# Side-chain swaps in a minibinder against a DUF4440 protein

The target is a DUF4440 domain-containing protein from Pseudoxanthomonas.

Target sequence: MKWTMRTSIALLLVFACGIAEARPVDADADFSAFLSRWREAIVANDAEAVAGMTQVPFLFEGEPRDRADVARTVVPALLTSDVRRCLHTAPPLREDDRYVLSCVPYLFYLGRIDGQWRWVEFAADGEG

Starting binder sequence: GLSDRDLELVEDVIREDVRNAEQLIRPEPDLFRRGNRYRLIFEPDEPVELDDGERFDGPVIVVVDVEDDDELDISLYFSEGLDSRVVPHTVRR

All structures and outcomes here are computational predictions, not measurements.

## Val86 to Phe and Pro88 to Phe

The binder's Val86 and Pro88, on its last strand, rest against the target's Ala22 and Ala20, respectively. With both swapped to Phe, the interface is predicted to bind worse, so the starting design remains the reference. The pose shifts, pairing the new residues with the target's Met5 and Trp3, while binder Phe32 loses target Ala124. The rings may be too bulky for the original arrangement.

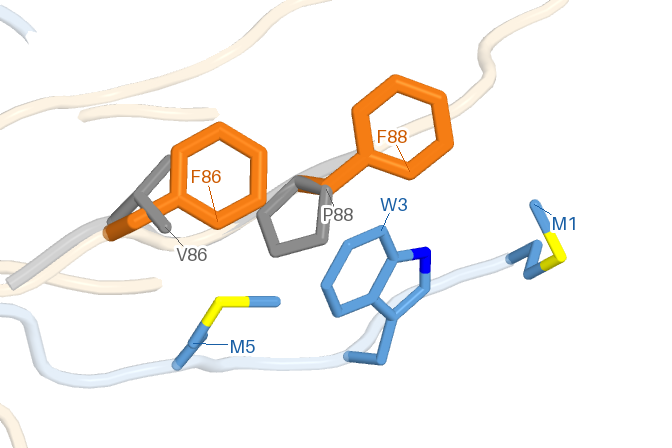
Val86 to Phe and Pro88 to Phe near target Met1, Trp3 and Met5, with the old binder laid onto the new pose, old side chains gray, new ones orange and target residues blue. Only one of the repeated predictions is pictured each time, with dashes for its possible hydrogen bonds; the discussion ignores those that don't recur across predictions.

## Leu82 to Ile

Leu82, in a binder loop, touches the target's Val25 and Pro92 and shares a backbone hydrogen bond with Val25. The Ile variant's affinity is estimated to be far higher, and it becomes the reference. In a shifted pose, Ile82 leaves Val25, keeps Pro92 and reaches Asp28 and Phe31 on a target helix. Branching closer to the backbone probably suits this largely nonpolar patch.

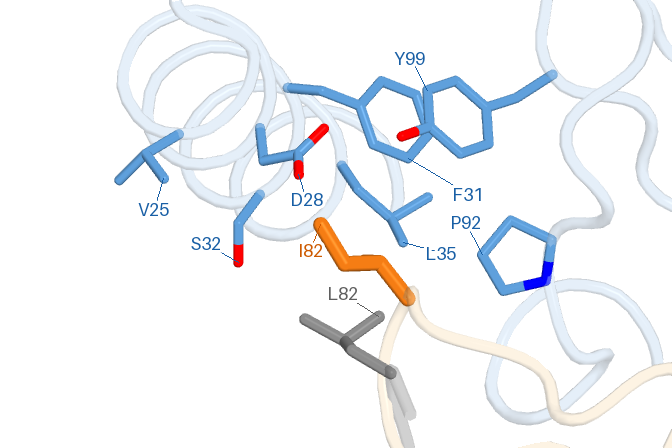
Leu82 to Ile, with target Val25, Asp28, Phe31 and Pro92.

## Arg37 to Lys and Ile82 to Trp

Arg37, on the binder's second strand, forms a salt bridge with target Glu95, while Ile82 meets target Asp28, Phe31 and Pro92. With Lys and Trp in their places, the binder likely ranks far below the reference. No reliable pose emerges. Trp may crowd the patch, or Lys may bridge less well; the pair cannot be separated.

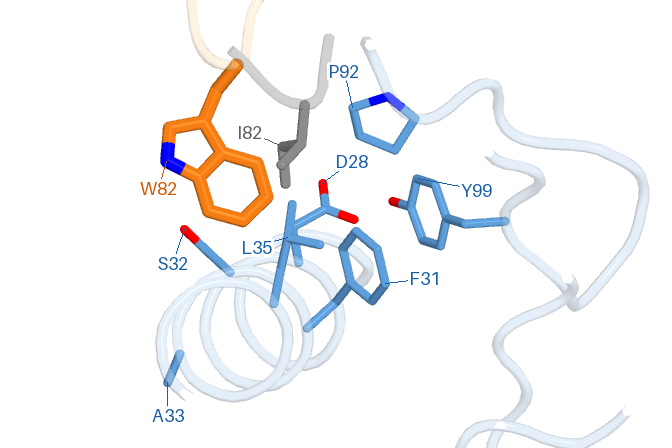
Ile82 to Trp, laid onto the reference pose, near target Asp28, Phe31 and Pro92.

## Arg34 to Tyr

Arg34, on the binder's first strand, lies against target Leu107, Tyr109 and Ala123. It hydrogen-bonds to Tyr109 and forms a salt bridge with Glu121, despite the target's nearby Arg98. The Tyr variant is predicted to bind far worse. The ring touches only Ala123, Glu127 and Gly128, and binder Arg33 loses a hydrogen bond to target Gly128. Arginine's charge and reach both seem useful here.

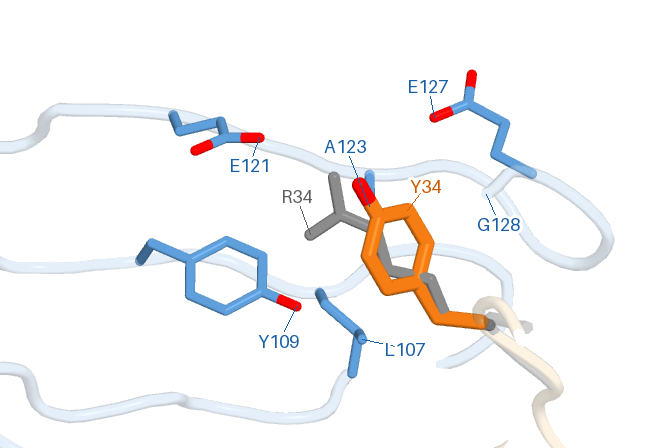
Arg34 to Tyr, with target Tyr109, Glu121, Ala123 and Glu127.

## Asn20 to Asp and Ser79 to Pro

The binder's loop residue Asn20 has no lasting target contact, and Ser79, on its sixth strand, touches target Pro91. With Asp20 and Pro79, estimated affinity is higher, and both swaps enter the reference. Their contacts are unchanged and do not explain the gain. Proline might stiffen the approach to the binder's Ile82 loop, but neither swap is tested alone.

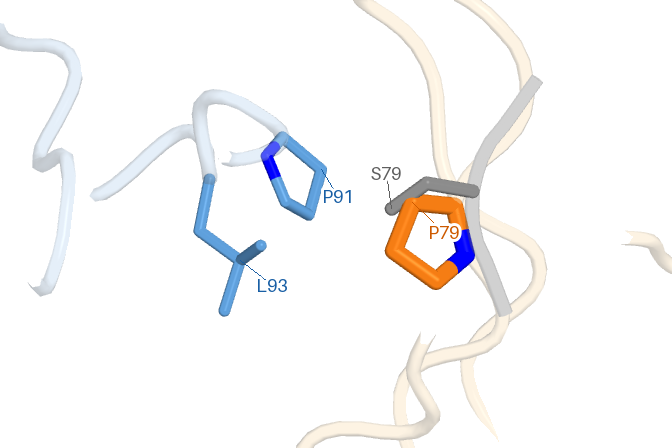
Ser79 to Pro, with target Pro91 and Leu93.

## Arg39 to Gln and Tyr77 to Phe

Arg39, on the binder's second strand, pairs with target Glu95 and leans on Leu107; Tyr77, on the sixth, covers target Leu93. With Gln39 and Phe77, the binder is expected to rank far below the reference. Its placement becomes uncertain. Gln cannot form the salt bridge, although the missing tyrosine hydroxyl could also matter.

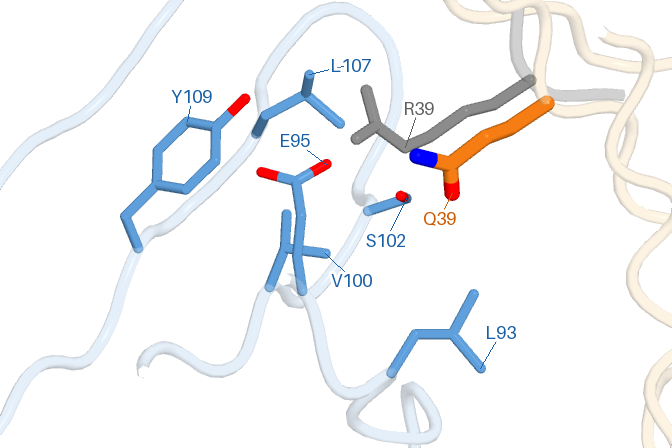
Arg39 to Gln, with target Glu95, Ser102 and Leu107.

## Ile82 to Asp

The binder's Ile82 sits against target Asp28, Phe31 and Pro92. With Asp here, the modelled interface binds far worse. Asp82 keeps Phe31 and hydrogen-bonds to the target's Ser32, but leaves Asp28 and Pro92. The new bond probably cannot repay the cost of putting a carboxylate on a nonpolar surface near another acid.

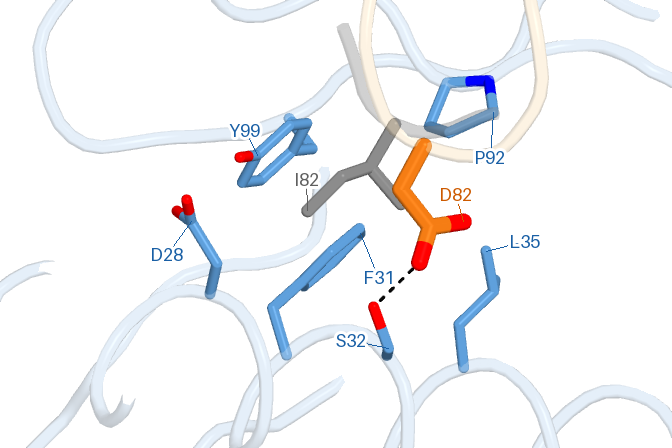
Ile82 to Asp, with target Asp28, Phe31, Ser32 and Pro92.

## Phe32 to Ser

Phe32, on the binder's first strand, nestles against target Pro105, Tyr106, Leu107 and Asp125. The Ser variant's affinity is estimated to be far lower than the reference's. The prediction finds no dependable pose, suggesting that a small polar residue leaves an important hydrophobic site unfilled.

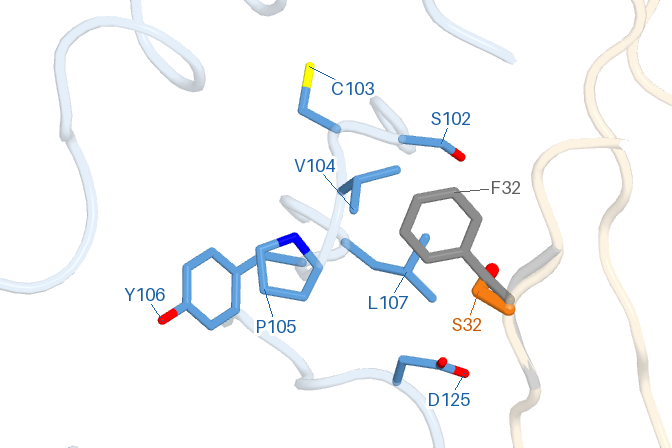
Phe32 to Ser, laid onto the reference pose, near target Pro105, Tyr106, Leu107 and Asp125.

## Arg33 to Met

Arg33, on the binder's first strand, hydrogen-bonds through its backbone to target Asp125 and Gly126, and through its side chain to the backbone of Gly126 and Gly128. With Met, the binder likely ranks below the reference. The bonds from its backbone survive, but those from the side chain disappear. Met offers length without hydrogen-bond donors, which probably explains the loss.

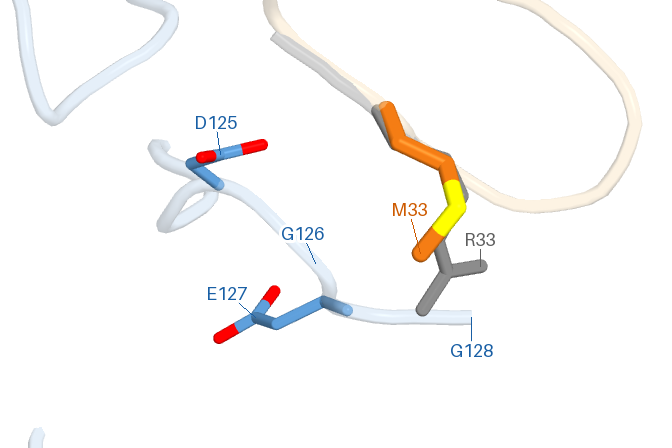
Arg33 to Met, with target Asp125, Gly126 and Gly128.

## Phe32 to Leu

The binder's Phe32 contacts the target's Pro105 to Leu107 stretch and Asp125. For the Leu variant, the interface is predicted to bind better, making this the reference. Leu32 keeps those partners and adds target Ser102 and Val104. Given the result with Ser, the site appears to need hydrophobic bulk, with a branched chain fitting more snugly than a flat ring.

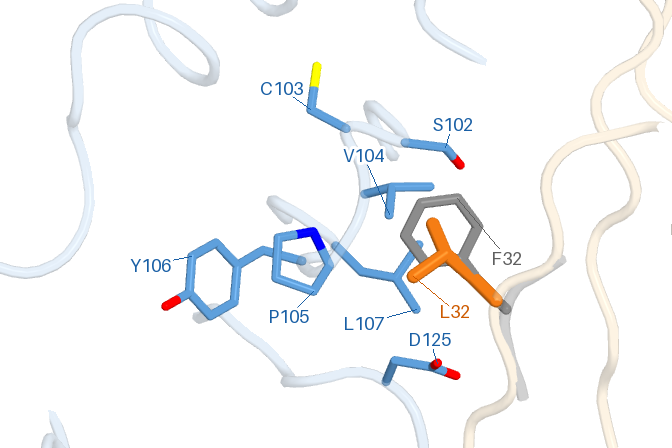
Phe32 to Leu, with target Ser102, Val104, Pro105, Tyr106, Leu107 and Asp125.

## Asp30 to Asn

Asp30, on the binder's first strand, touches target Val104. The Asn variant's estimated affinity is close to that of the reference, which stays in place. Asn30 makes the same contact, so the charge seems unimportant.

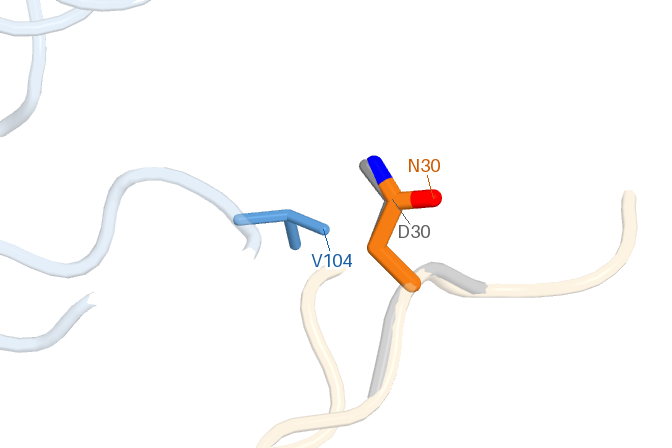
Asp30 to Asn, with target Val104.

## Ile61 to Tyr

Ile61, on the binder's fifth strand, rests on target Pro91 and Leu93. With Tyr, the binder likely ranks alongside the reference, and Ile is retained. The ring meets the same residues, suggesting room for extra bulk but no reward for it.

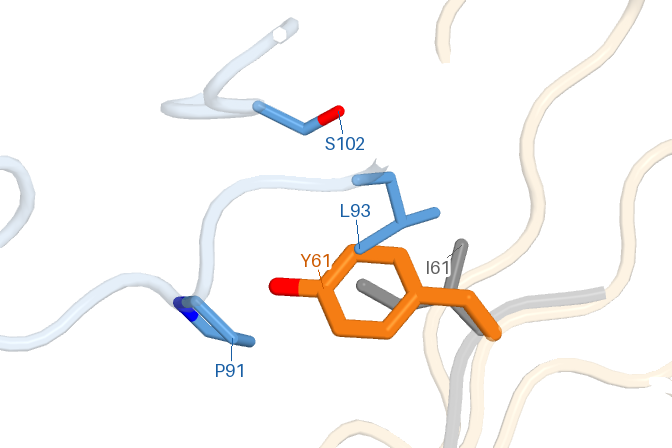
Ile61 to Tyr, with target Pro91, Leu93 and Ser102.

## Leu31 to Arg

Leu31, on the binder's first strand, only grazes target Val104 and Asp125. The Arg variant is predicted to bind no differently, so Leu stays. Arg31 is equally peripheral, probably too loosely engaged to exploit the negative charge of Asp125.

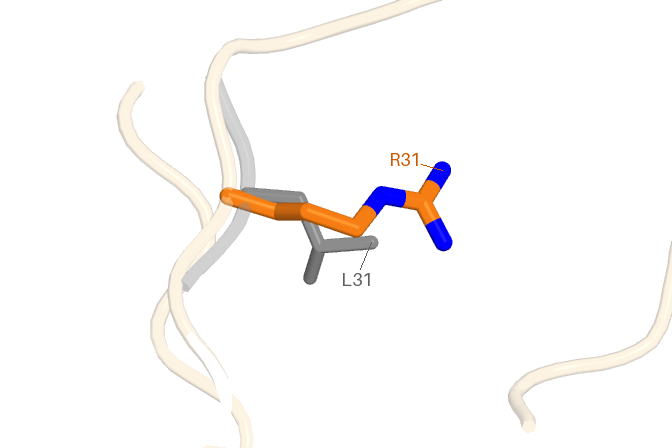
Leu31 to Arg, with no target residue close enough to be drawn.

## Leu32 to Lys and Arg34 to Glu

The binder's Leu32 fills the site around target Pro105 and Leu107, while Arg34 now forms salt bridges with target Glu121 and Glu127. With Lys32 and Glu34, affinity is estimated to be far lower. No convincing pose remains. Either swap could be responsible: one puts charge into a hydrophobic site, and the other sets an acid against acids.

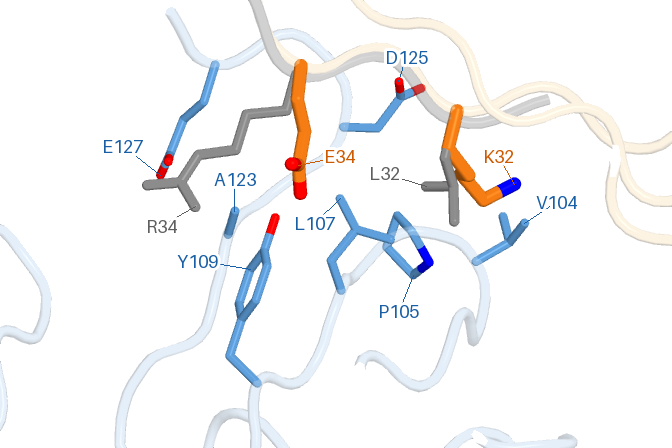
Leu32 to Lys and Arg34 to Glu, laid onto the reference pose, near target Pro105, Leu107, Tyr109 and Glu127.

## Val87 to Gly

Val87, on the binder's last strand, makes no persistent contact with the target. With Gly, the binder likely ranks far below the reference. Gly87 makes none either, yet binder Pro79 loses target Pro91, and Ile82 loses target Asp28 and Pro92. Binder Arg34 regains target Leu107. Glycine may loosen the strand that holds the Ile82 loop in position.

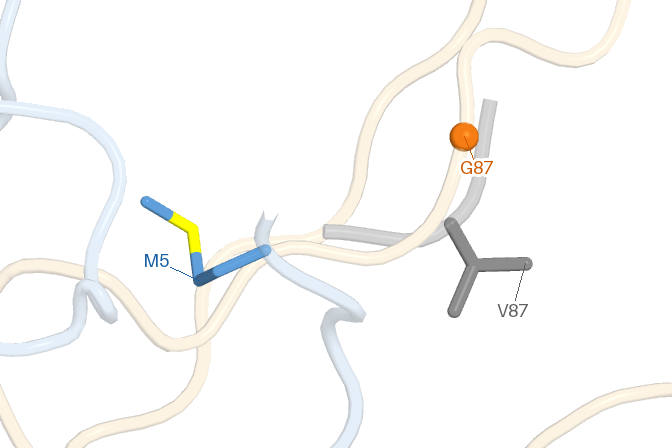
Val87 to Gly, with target Met5.

## Arg37 to Tyr

The binder's Arg37 forms a salt bridge with target Glu95. With Tyr here, the interface is predicted to bind far worse. The complex has no well-defined pose. Because this swap comes alone, it implicates position 37 directly, probably through the lost charge pairing.

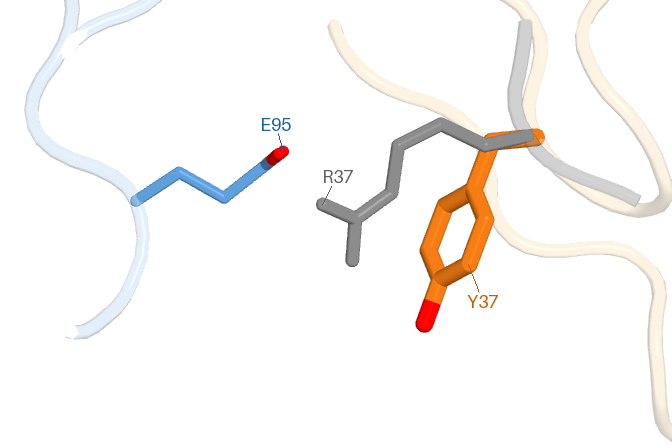
Arg37 to Tyr, laid onto the reference pose, near target Glu95.

## Arg39 to Glu

The binder's Arg39 also pairs with target Glu95 and touches Leu107. The Glu variant's affinity is estimated to be lower than the reference's. Glu39 trades both contacts for a hydrogen bond to target Ser102, apparently poor compensation. A pose survives even this charge reversal, so lost charge alone may not explain the earlier result with Gln39 and Phe77.

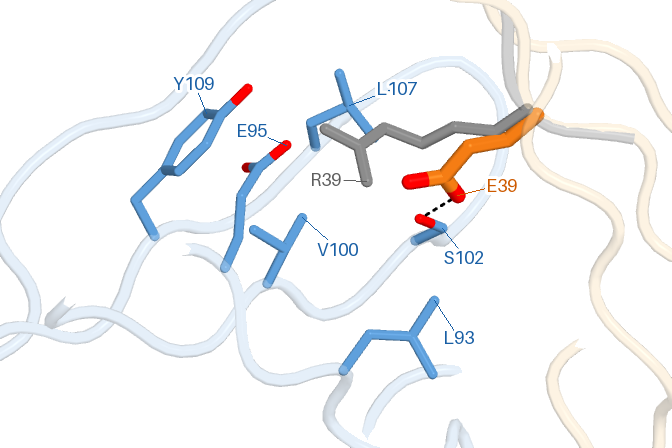
Arg39 to Glu, with target Glu95, Ser102 and Leu107.

## Ile82 to Val

The binder's Ile82 contacts target Asp28, Phe31 and Pro92. With Val, the binder likely ranks level with the reference, which keeps Ile. Val82 holds Phe31 and Pro92 and exchanges Asp28 for the target's Ser32. Like Ile, and unlike Leu or Asp, it branches at the beta carbon, which may be the shape this patch prefers.

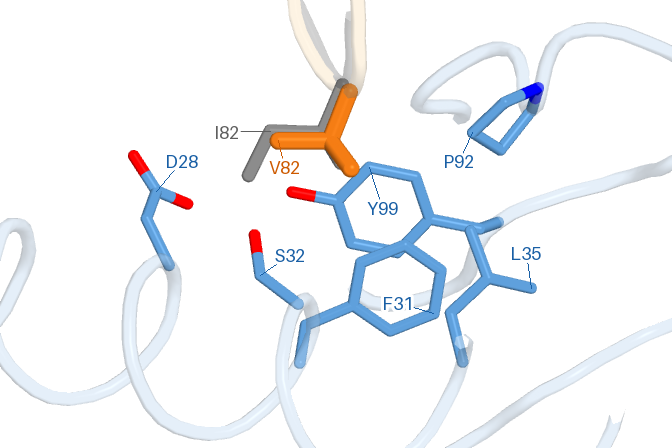
Ile82 to Val, with target Asp28, Phe31, Ser32 and Pro92.

## The resulting design

The best design carries Asn20 to Asp, Phe32 to Leu, Ser79 to Pro and Leu82 to Ile. It is predicted to bind far better than the start, with a confidently modelled interface.

Final sequence: GLSDRDLELVEDVIREDVRDAEQLIRPEPDLLRRGNRYRLIFEPDEPVELDDGERFDGPVIVVVDVEDDDELDISLYFPEGIDSRVVPHTVRR

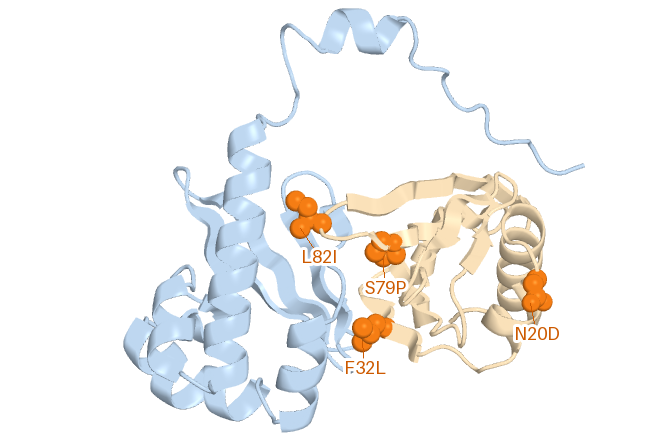
The whole final complex, with the target pale blue, the binder pale orange and side chains that differ from the start as orange spheres.

## What this target wants

The predictions favor two hydrophobic anchors: Leu at binder position 32, against target Ser102, Val104 to Leu107 and Asp125, and Ile or Val at binder position 82, against target Phe31 and Pro92.

They also favor keeping the binder's arginines. Arg33 bonds to the backbone of the target's terminal loop, Arg34 engages target Tyr109, Glu121 and Glu127, and Arg37 and Arg39 pair with target Glu95. The binder's Ile61, Tyr77 and Pro79 cover target Pro91 and Leu93, though Pro79 is favored only as tested with Asp20. Binder positions 30, 31 and 61 tolerate the swaps tried.

The changes to avoid, on these predictions, are small polar or acidic residues at the anchors, neutral or acidic replacements for the arginines, paired aromatic rings at binder positions 86 and 88, and Gly at 87, where a residue with no steady target contact still appears to support the interface.